Q: What is the target?

A: It is a bacterial protein containing a DUF1326 domain, and the binder is a nanobody.

Q: Here is the target sequence: MTDPGWAMKGELVLSCNCTVFCPCVLSLGSHPPTEGYCQTWAGFRIDAGHFGEVDLSGLNLGLIMEIPGYMSRGNWTAGLFIDIRASVYAVKALTKIFTGKAGGTTSLLSILVGKFLGVEQVPITYETRDKTRIFQIPKIIDGAVTPIAGKDRDKDTVITNSEYWIAPEIIVARSDKSKMRAFGRNWNFAGRSAEICKLDWRGP

And the starting nanobody: QVQLVESGGGLVQPGRSLRLSCAASGYILSGSYVAWYRQAPGKQRELVASIFGDDLTKYADSVKGRFTISRDNGKNTVYLQMNSLKPEDTAVYYCNVGPGRYWGQGTQVTVSS

This is the structural model for those sequences.
Amino acid sequence: MTDPGWAMKGELVLSCNCTVFCPCVLSLGSHPPTEGYCQTWAGFRIDAGHFGEVDLSGLNLGLIMEIPGYMSRGNWTAGLFIDIRASVYAVKALTKIFTGKAGGTTSLLSILVGKFLGVEQVPITYETRDKTRIFQIPKIIDGAVTPIAGKDRDKDTVITNSEYWIAPEIIVARSDKSKMRAFGRNWNFAGRSAEICKLDWRGP
Amino acid sequence: QVQLVESGGGLVQPGRSLRLSCAASGYILSGSYVAWYRQAPGKQRELVASIFGDDLTKYADSVKGRFTISRDNGKNTVYLQMNSLKPEDTAVYYCNVGPGRYWGQGTQVTVSS
């Protein structure tokens, strides 16, 4: 009688317009982004996942978000790209999850997102070469995100033990390339803030 | 470690009011996502109201104008004020914090003549 149980495990990468690592992440949304607003795209690789009996494993997603001020004040605009390989059932499940209507980890999106631009099914690739994550949606997103090295050059700079809703461990990164053209938007965040996290979301 | 204690449920007549409380220990509610859900026998659990940040709230259409979610940061407690109660509001009400992460055990609300 409850919404179907769901889970998604894998990795995500996020690129945004902040000129330094996003203060919203560190402040849990209580500090404005560096530019007074946030524009971001995120790429998701689902290694293992389900929504009830619907298999989500092996699918990739893209998400764009516009946040007009403080993250915690809501009124976000969001748009969703779903892997062209997804079944009709997987598209419906992922749309419910990413609009916050399936409960669980993503449920807060239902209060934060004020405008949903829609869903497009597109080819999506998510690759890792050395430490760089390459996320591409042909003609829409061309992204490459590399972790920032710490004092030990073989290790990443990581925020751990965080209450950040996306993940408790956040690899601090920078975008090598970050172009996005969709929904009438044209963004370029090369050289700006990025993050890499394990995807480990569930619901309801 | 984290504990949520709901209280304030009970049996009331239609048209009356109840105030539910969700008191937290081991988790700071100020600035957090907190939601009230309800589940009637044989039905899906449904979102009733949520609060996030300073003053961002959202309500299910079925309760808008009758229910109010609020927070007392000094007591680390979230409330659900339920006015003009209807038999259709009969359910077990659950407090959820940390989007899907922590749940209380629920408090029964029964609206019956």
């Amino acid at each position: 009688m409850t919404d179907p149980g769901w889970a998604m495990k894998g990795e995500l990468v996020l690129s945004c317009n902040c000129t330094v690592f996003c203060p919203c992440v560190l402040s849990l949304g209580s500090h404005p982004p560096t530019e007074g607003y946030c524009q971001t795209w995120a790429g998701f690789r689902i290694d293992a996942g389900h929504f009830g009996e619907v298999d989500l494993s092996g699918l990739n997603l893209g998400l764009i978000m516009e946040i007009p001020g403080y993250m915690s004040r809501g009124n976000w605009t969001a748009g969703l790209f779903i892997d062209i390989r997804a079944s009709v059932y997987a598209v419906k499940a992922l749309t419910k999850i990413f609009t916050g209507k399936a409960g669980g980890t993503t449920s807060l999106l239902s209060i934060l997102v004020g405008k949903f631009l829609g869903v497009e099914q597109v080819p999506i690739t998510y690759e890792t070469r050395d430490k760089t994550r390459i996320f591409q949606i042909p003609k829409i997103i061309d992204g490459a995100v590399t972790p920032i090295a710490g004092k030990d050059r073989d290790k990443d700079t990581v925020i751990t033990n965080s209450e950040y809703w996306i993940a408790p461990e956040i690899i601090v990164a920078r975008s090598d390339k970050s172009k996005m053209r969709a929904f009438g938007r044209n963004w370029n965040f090369a050289g700006r803030s990025a993050e890499i996290c394990k995807l480990d979301w569930r619901g309801p | 470690q984290v504990q949520l204690v709901e209280s304030g449920g009970g049996l009331v007549q239609p048209g009356r009011s109840l105030r539910l409380s969700c008191a937290a220990s081991g988790y700071i509610l100020s600035g957090s996502y907190v939601a009230w859900y309800r589940q009637a026998p044989g039905k899906q659990r449904e979102l009733v109201a949520s609060i996030f940040g300073d003053d961002l709230t959202k309500y299910a259409d079925s309760v808008k104008g009758r229910f109010t979610i609020s927070r007392d940061n000094g007591k680390n407690t979230v409330y659900l004020q339920m006015n003009s109660l209807k038999p259709e509001d009969t359910a077990v009400y659950y407090c959820n914090v940390g989007p899907g992460r922590y749940w209380g055990q629920g408090t029964q609300v029964t609206v019956s003549s």

Where is the site?

A: It centers on the target's helical stretch from Ser107 to Leu112, flanked by Ser72, Arg73 and loops carrying Gly104, Thr105, Glu163 and Trp165. Numbering is sequential along each chain, with no antibody scheme. All structures and effects here are computed from modelled interfaces, not measured.

Q: The first mutant combines G53E in CDR2 with R101L in CDR3. What happens?

A: Predicted affinity is far lower. Gly53 only grazes target Ser72, while Arg101 forms a salt bridge with target Glu163 that leucine cannot make. Losing it may matter, but the mutant has no reliable pose, and neither mutation is isolated.

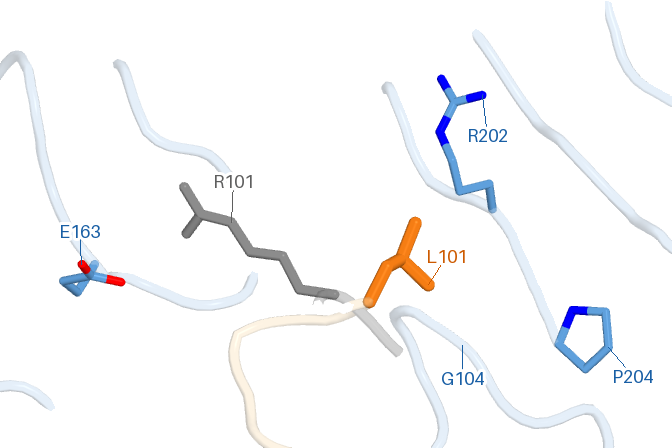
R101L overlaid on the earlier pose near target Glu163 and Arg202, with the old side chain gray, the new one orange and target residues blue. Throughout, dashed lines are the polar contacts of just the one model drawn; the text counts only contacts that most of the models share.

Q: What about G100L in CDR3?

A: It ranks far worse. Gly100 lies lightly against target Gly104 and Pro204, and with leucine the complex cannot be modelled confidently. There may be too little room for a bulky side chain.

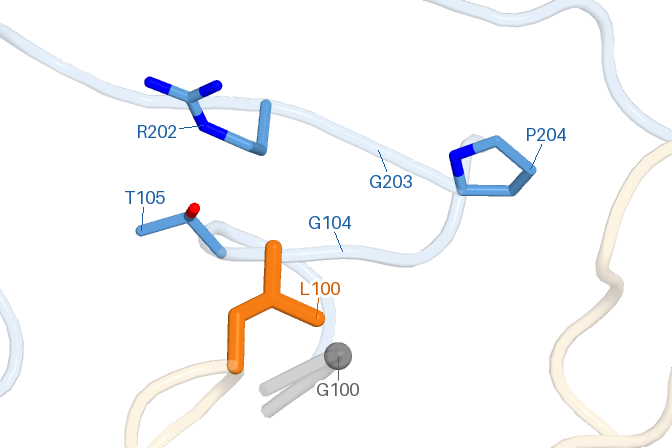
G100L with target Gly104, Thr105 and Pro204.

Q: And S50T in CDR2?

A: This is expected to reduce affinity greatly. Ser50 just brushes target Ile111, and threonine yields no dependable pose. That faint contact does not explain the cost of one added methyl group.

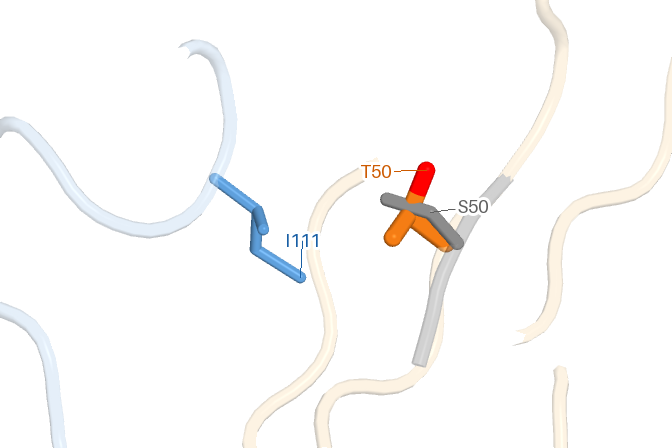
S50T overlaid on the earlier pose beside target Ile111.

Q: How does I51V in CDR2 do with P99L in CDR3?

A: The pair is predicted to impair binding severely, and its placement is uncertain. Ile51 hardly meets target Ile111, whereas Pro99 rests against target Thr105 and Leu108. Proline's ring may brace the loop, though either mutation could be responsible.

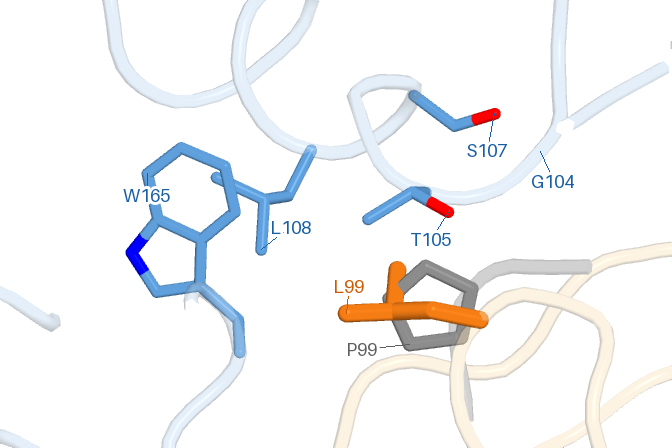
P99L with target Thr105, Leu108 and Trp165.

Q: What does S50H do?

A: Predicted affinity is higher, and this becomes the working design. Histidine lies against target Ile111, which serine scarcely reaches, although binder Tyr33 loses its own contact there. Given the threonine result, the ring's reach and flat shape probably matter more than added bulk alone.

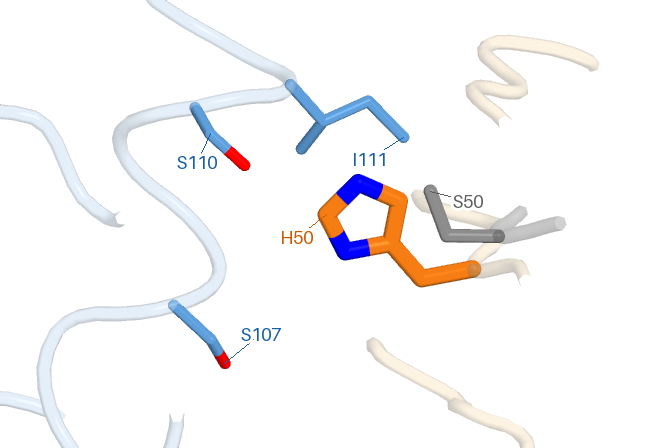
S50H with target Ser107, Ser110 and Ile111.

Q: What about Y33F in CDR1 with G53V?

A: The mutant ranks far below the working design and has no trustworthy pose. Tyr33 hydrogen-bonds to target Ser107 and leans on Leu108; phenylalanine lacks the hydroxyl for that bond. Valine could also crowd the spot where Gly53 skims target Ser72, so the cause is unresolved.

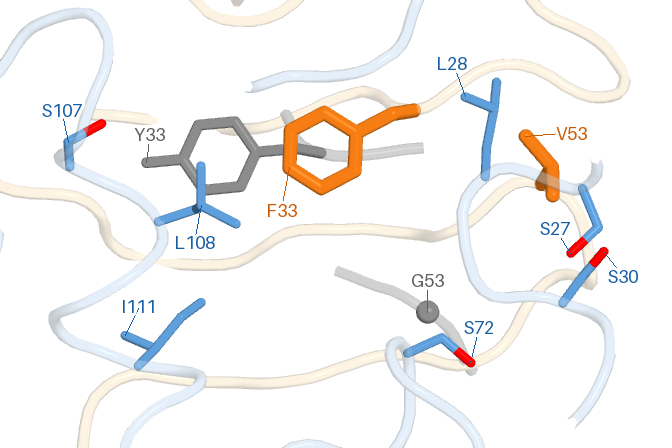
Y33F and G53V with target Ser72, Ser107 and Leu108.

Q: And T57Y in CDR2 with G100A?

A: Together they are expected to enhance affinity, and both join His50 in the working design. Ala100 settles against target Gly104 and Thr105, which glycine only skims, so a methyl group seems to fit where leucine may not. Thr57 grazes target Ile111, and Tyr57 makes no consistent contact. This mutant cannot divide the credit.

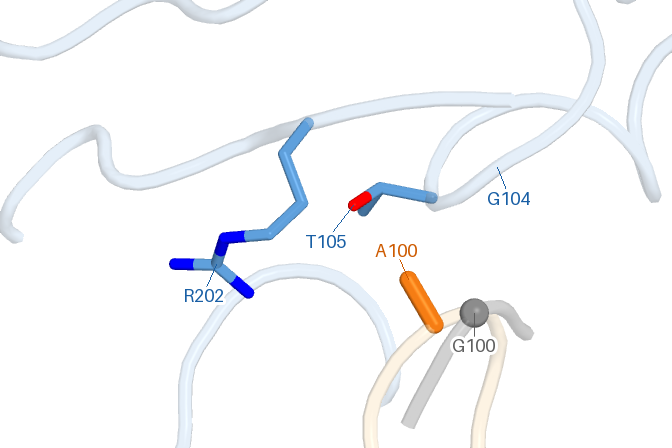
G100A with target Gly104, Thr105 and Arg202.

Q: How does F52R in CDR2 fare with Y102W in CDR3?

A: Predicted affinity is much lower, with no clear pose. Phe52 covers target Ser72, Ile111 and Leu112, a largely nonpolar patch that would seem ill suited to arginine. Tyr102 lies against target Glu163 and hydrogen-bonds to it, which tryptophan may not reproduce. Either loss could contribute.

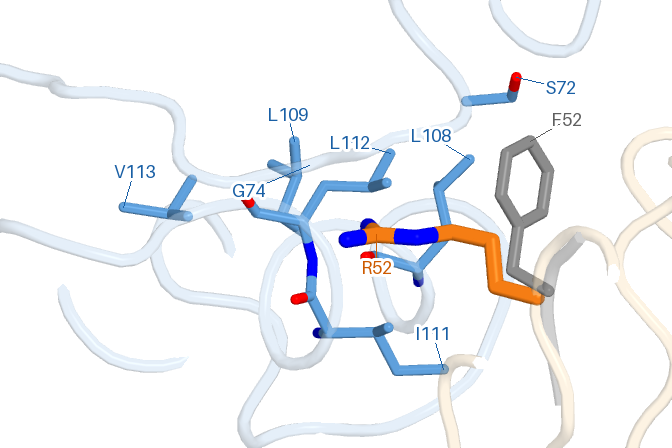
F52R overlaid on the earlier pose near target Ser72, Ile111 and Leu112.

Q: What about L56Q in CDR2?

A: It is predicted to impair binding badly. Leu56 nestles against target Arg73 and Ile111, while the glutamine mutant cannot be placed with confidence. A polar amide may be a poor substitute for leucine's compact hydrocarbon here.

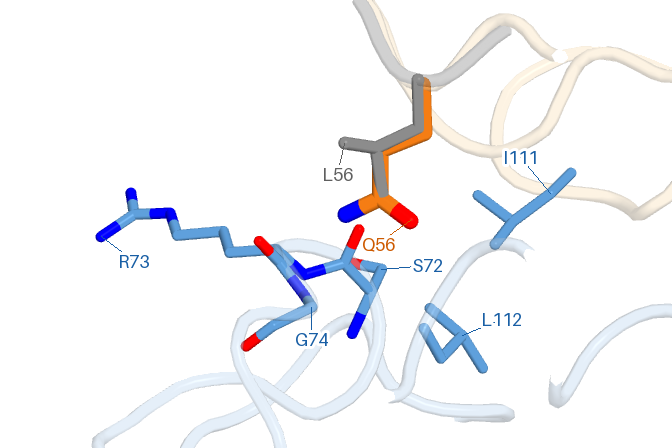
L56Q overlaid on the earlier pose near target Arg73 and Ile111.

Q: And P99A with A100G?

A: These rank far worse, leaving the pose uncertain. In the working design, Pro99 meets target Thr105 and Trp165, and Ala100 meets Gly104 and Thr105. Both mutations remove contact surface and probably loosen CDR3, but their effects are not separated.

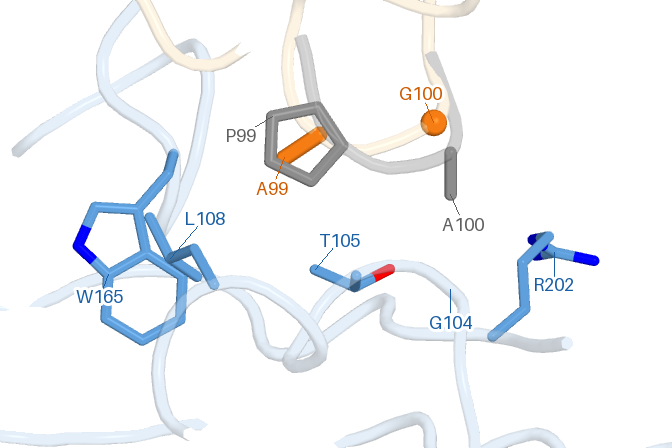
P99A and A100G with target Gly104, Thr105 and Trp165.

Q: What does L56Y do?

A: A large drop in affinity is predicted. Tyrosine keeps leucine's contacts with target Arg73 and Ile111, adds Gly74 and hydrogen-bonds to the Arg73 backbone. Those gains do not explain the result. Taken with glutamine, it suggests that leucine's particular shape and nonpolar character suit this position.

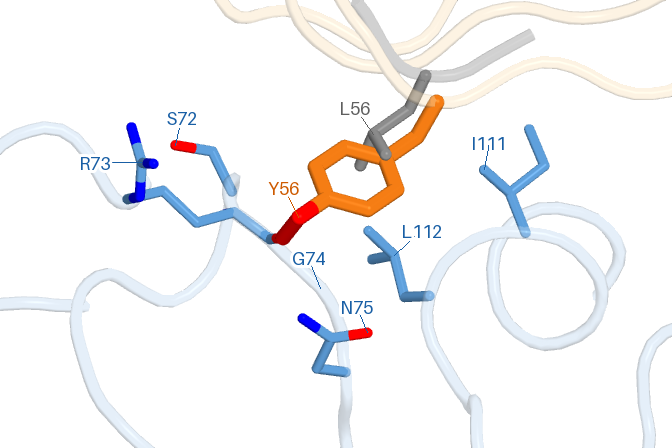
L56Y with target Arg73, Gly74 and Ile111.

Q: What if L56Y comes with Y33D?

A: That also ranks far worse, and no convincing pose emerges. Aspartate removes the Tyr33 ring from target Ser107, Leu108 and Ile111 and may not reach Ser107 to hydrogen-bond. Since displacing Leu56 from target Arg73 and Ile111 with tyrosine is already costly, aspartate's share is unknown.

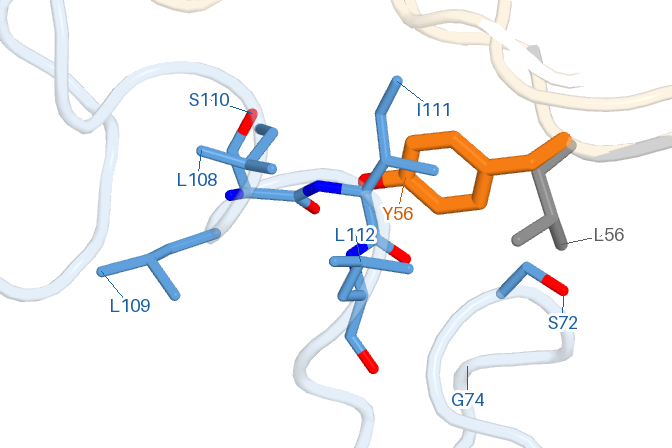
L56Y overlaid on the earlier pose near target Ser72, Gly74 and Ile111.

Q: How about Y27I with Y33V, both in CDR1?

A: They are expected to reduce affinity sharply. Tyr27 rests on target Glu163, and Tyr33 lies along the target helix, bonded to Ser107. The shorter replacements lack rings and hydroxyls, but without a reliable pose or separate mutants, neither can be singled out.

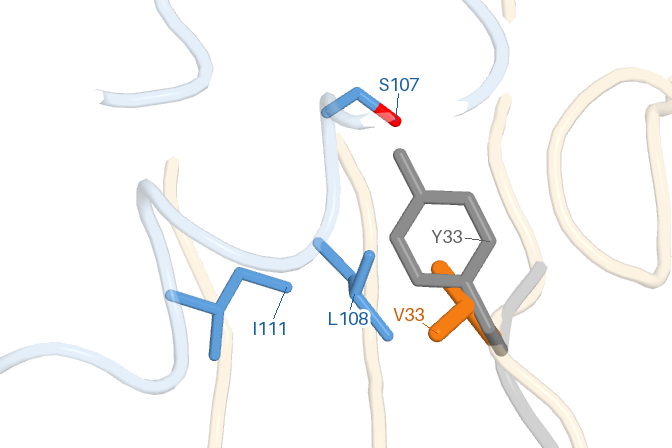
Y33V with target Ser107, Leu108 and Ile111.

Q: And F52Y?

A: It is predicted to improve binding, so Tyr52 enters the working design. Like phenylalanine, it covers target Ser72, Ile111 and Leu112. The new hydroxyl shows no hydrogen bond to the target, so the contacts leave the gain unexplained.

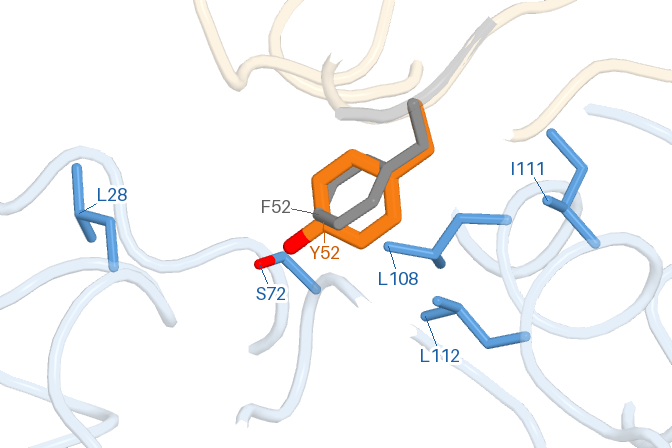
F52Y with target Ser72, Ile111 and Leu112.

Q: What does the reversion Y57T do?

A: It ranks worse, so Tyr57 stays. Tyrosine here only brushes target Ile111, and threonine makes no lasting contact. Elsewhere, binder Arg101 gains packing against target Glu163, and binder Gln44 loses target Pro204. Tyr57 apparently helps in its own right, perhaps indirectly by shaping CDR2.

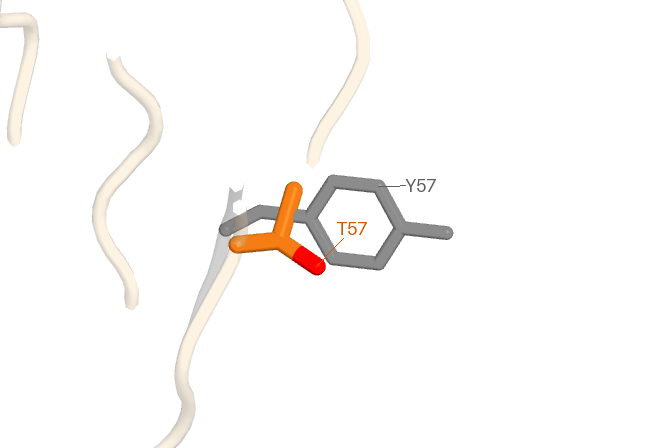
Y57T, with no target residue near enough to be drawn.

Q: What about Y27N?

A: Predicted affinity falls a long way. Tyr27 lies against target Glu163, whereas asparagine holds no stable contact. Binder Arg101 gains packing on Glu163 and a hydrogen bond to the target's Ser162 backbone, while binder Gln44 loses Pro204. The new contacts apparently cannot make up for the ring.

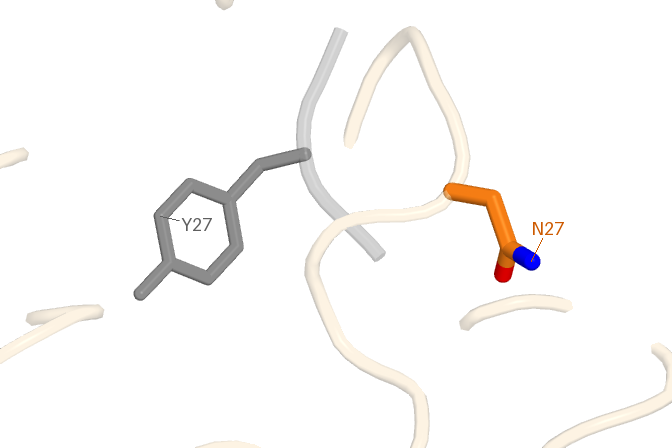
Y27N, with the old binder overlaid on the new pose and no target residue near enough to be drawn.

Q: And I51P with P99Y?

A: This mutant ranks far worse, with its pose unresolved. Ile51 has little contact with target Ile111, but proline could distort its strand. Tyrosine may not fit where Pro99 tucks against target Thr105, Leu108 and Trp165. Either could account for the result.

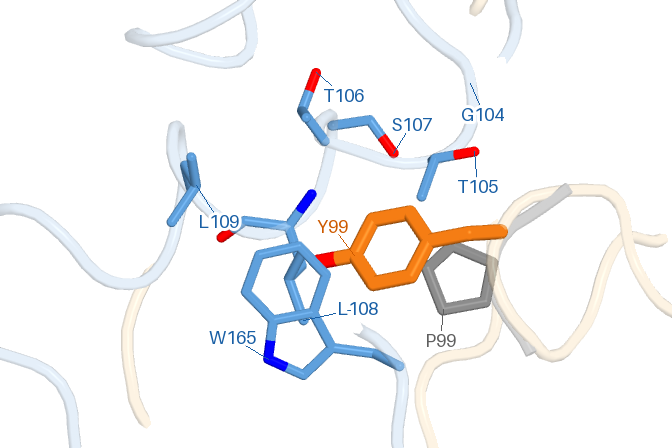
P99Y overlaid on the earlier pose near target Thr105, Leu108 and Trp165.

Q: Which design comes out best overall?

A: The one carrying S50H, F52Y, T57Y and G100A. It ranks far better than the start, and its interface is confidently predicted.

Its sequence is: QVQLVESGGGLVQPGRSLRLSCAASGYILSGSYVAWYRQAPGKQRELVAHIYGDDLYKYADSVKGRFTISRDNGKNTVYLQMNSLKPEDTAVYYCNVGPARYWGQGTQVTVSS

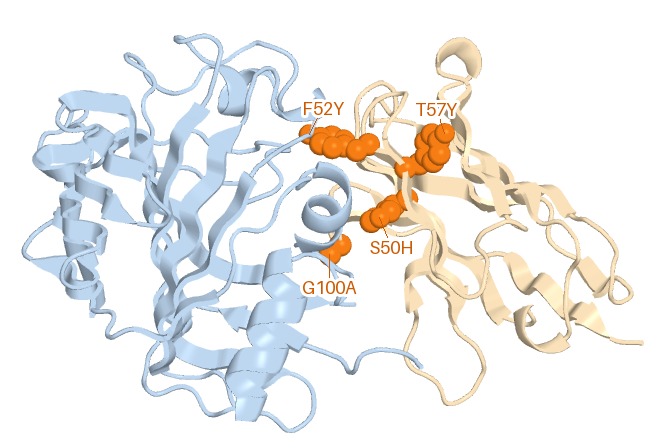
The final complex, with the target pale blue, the binder pale orange and side chains that differ from the start as orange spheres.

Q: What does this target want from a binder?

A: The predictions favor rings and nonpolar surface along the target helix. Binder Tyr33 meets Leu108 and hydrogen-bonds to Ser107, His50 meets Ile111 and hydrogen-bonds to Ser110, Tyr52 covers Ile111 and Leu112, and Leu56 fits against Arg73 and Ile111. Tyrosine is also preferred to threonine at binder position 57, despite little contact.

Near target Gly104, Thr105 and Trp165, they favor the compact binder residues Pro99 and Ala100. Target Glu163 takes a salt bridge from binder Arg101, a hydrogen bond from Tyr102 and the ring of Tyr27. The framework contributes too, with binder Tyr37, Gln44 and Arg45 gathered around target Pro204.

The predictions argue against asparagine at binder position 27, threonine at 50, glutamine or tyrosine at 56, and leucine at 100. Replacing binder Tyr33, Ile51, Gly53, Pro99, Arg101 or Tyr102 also looks risky, though that evidence comes only from paired mutations.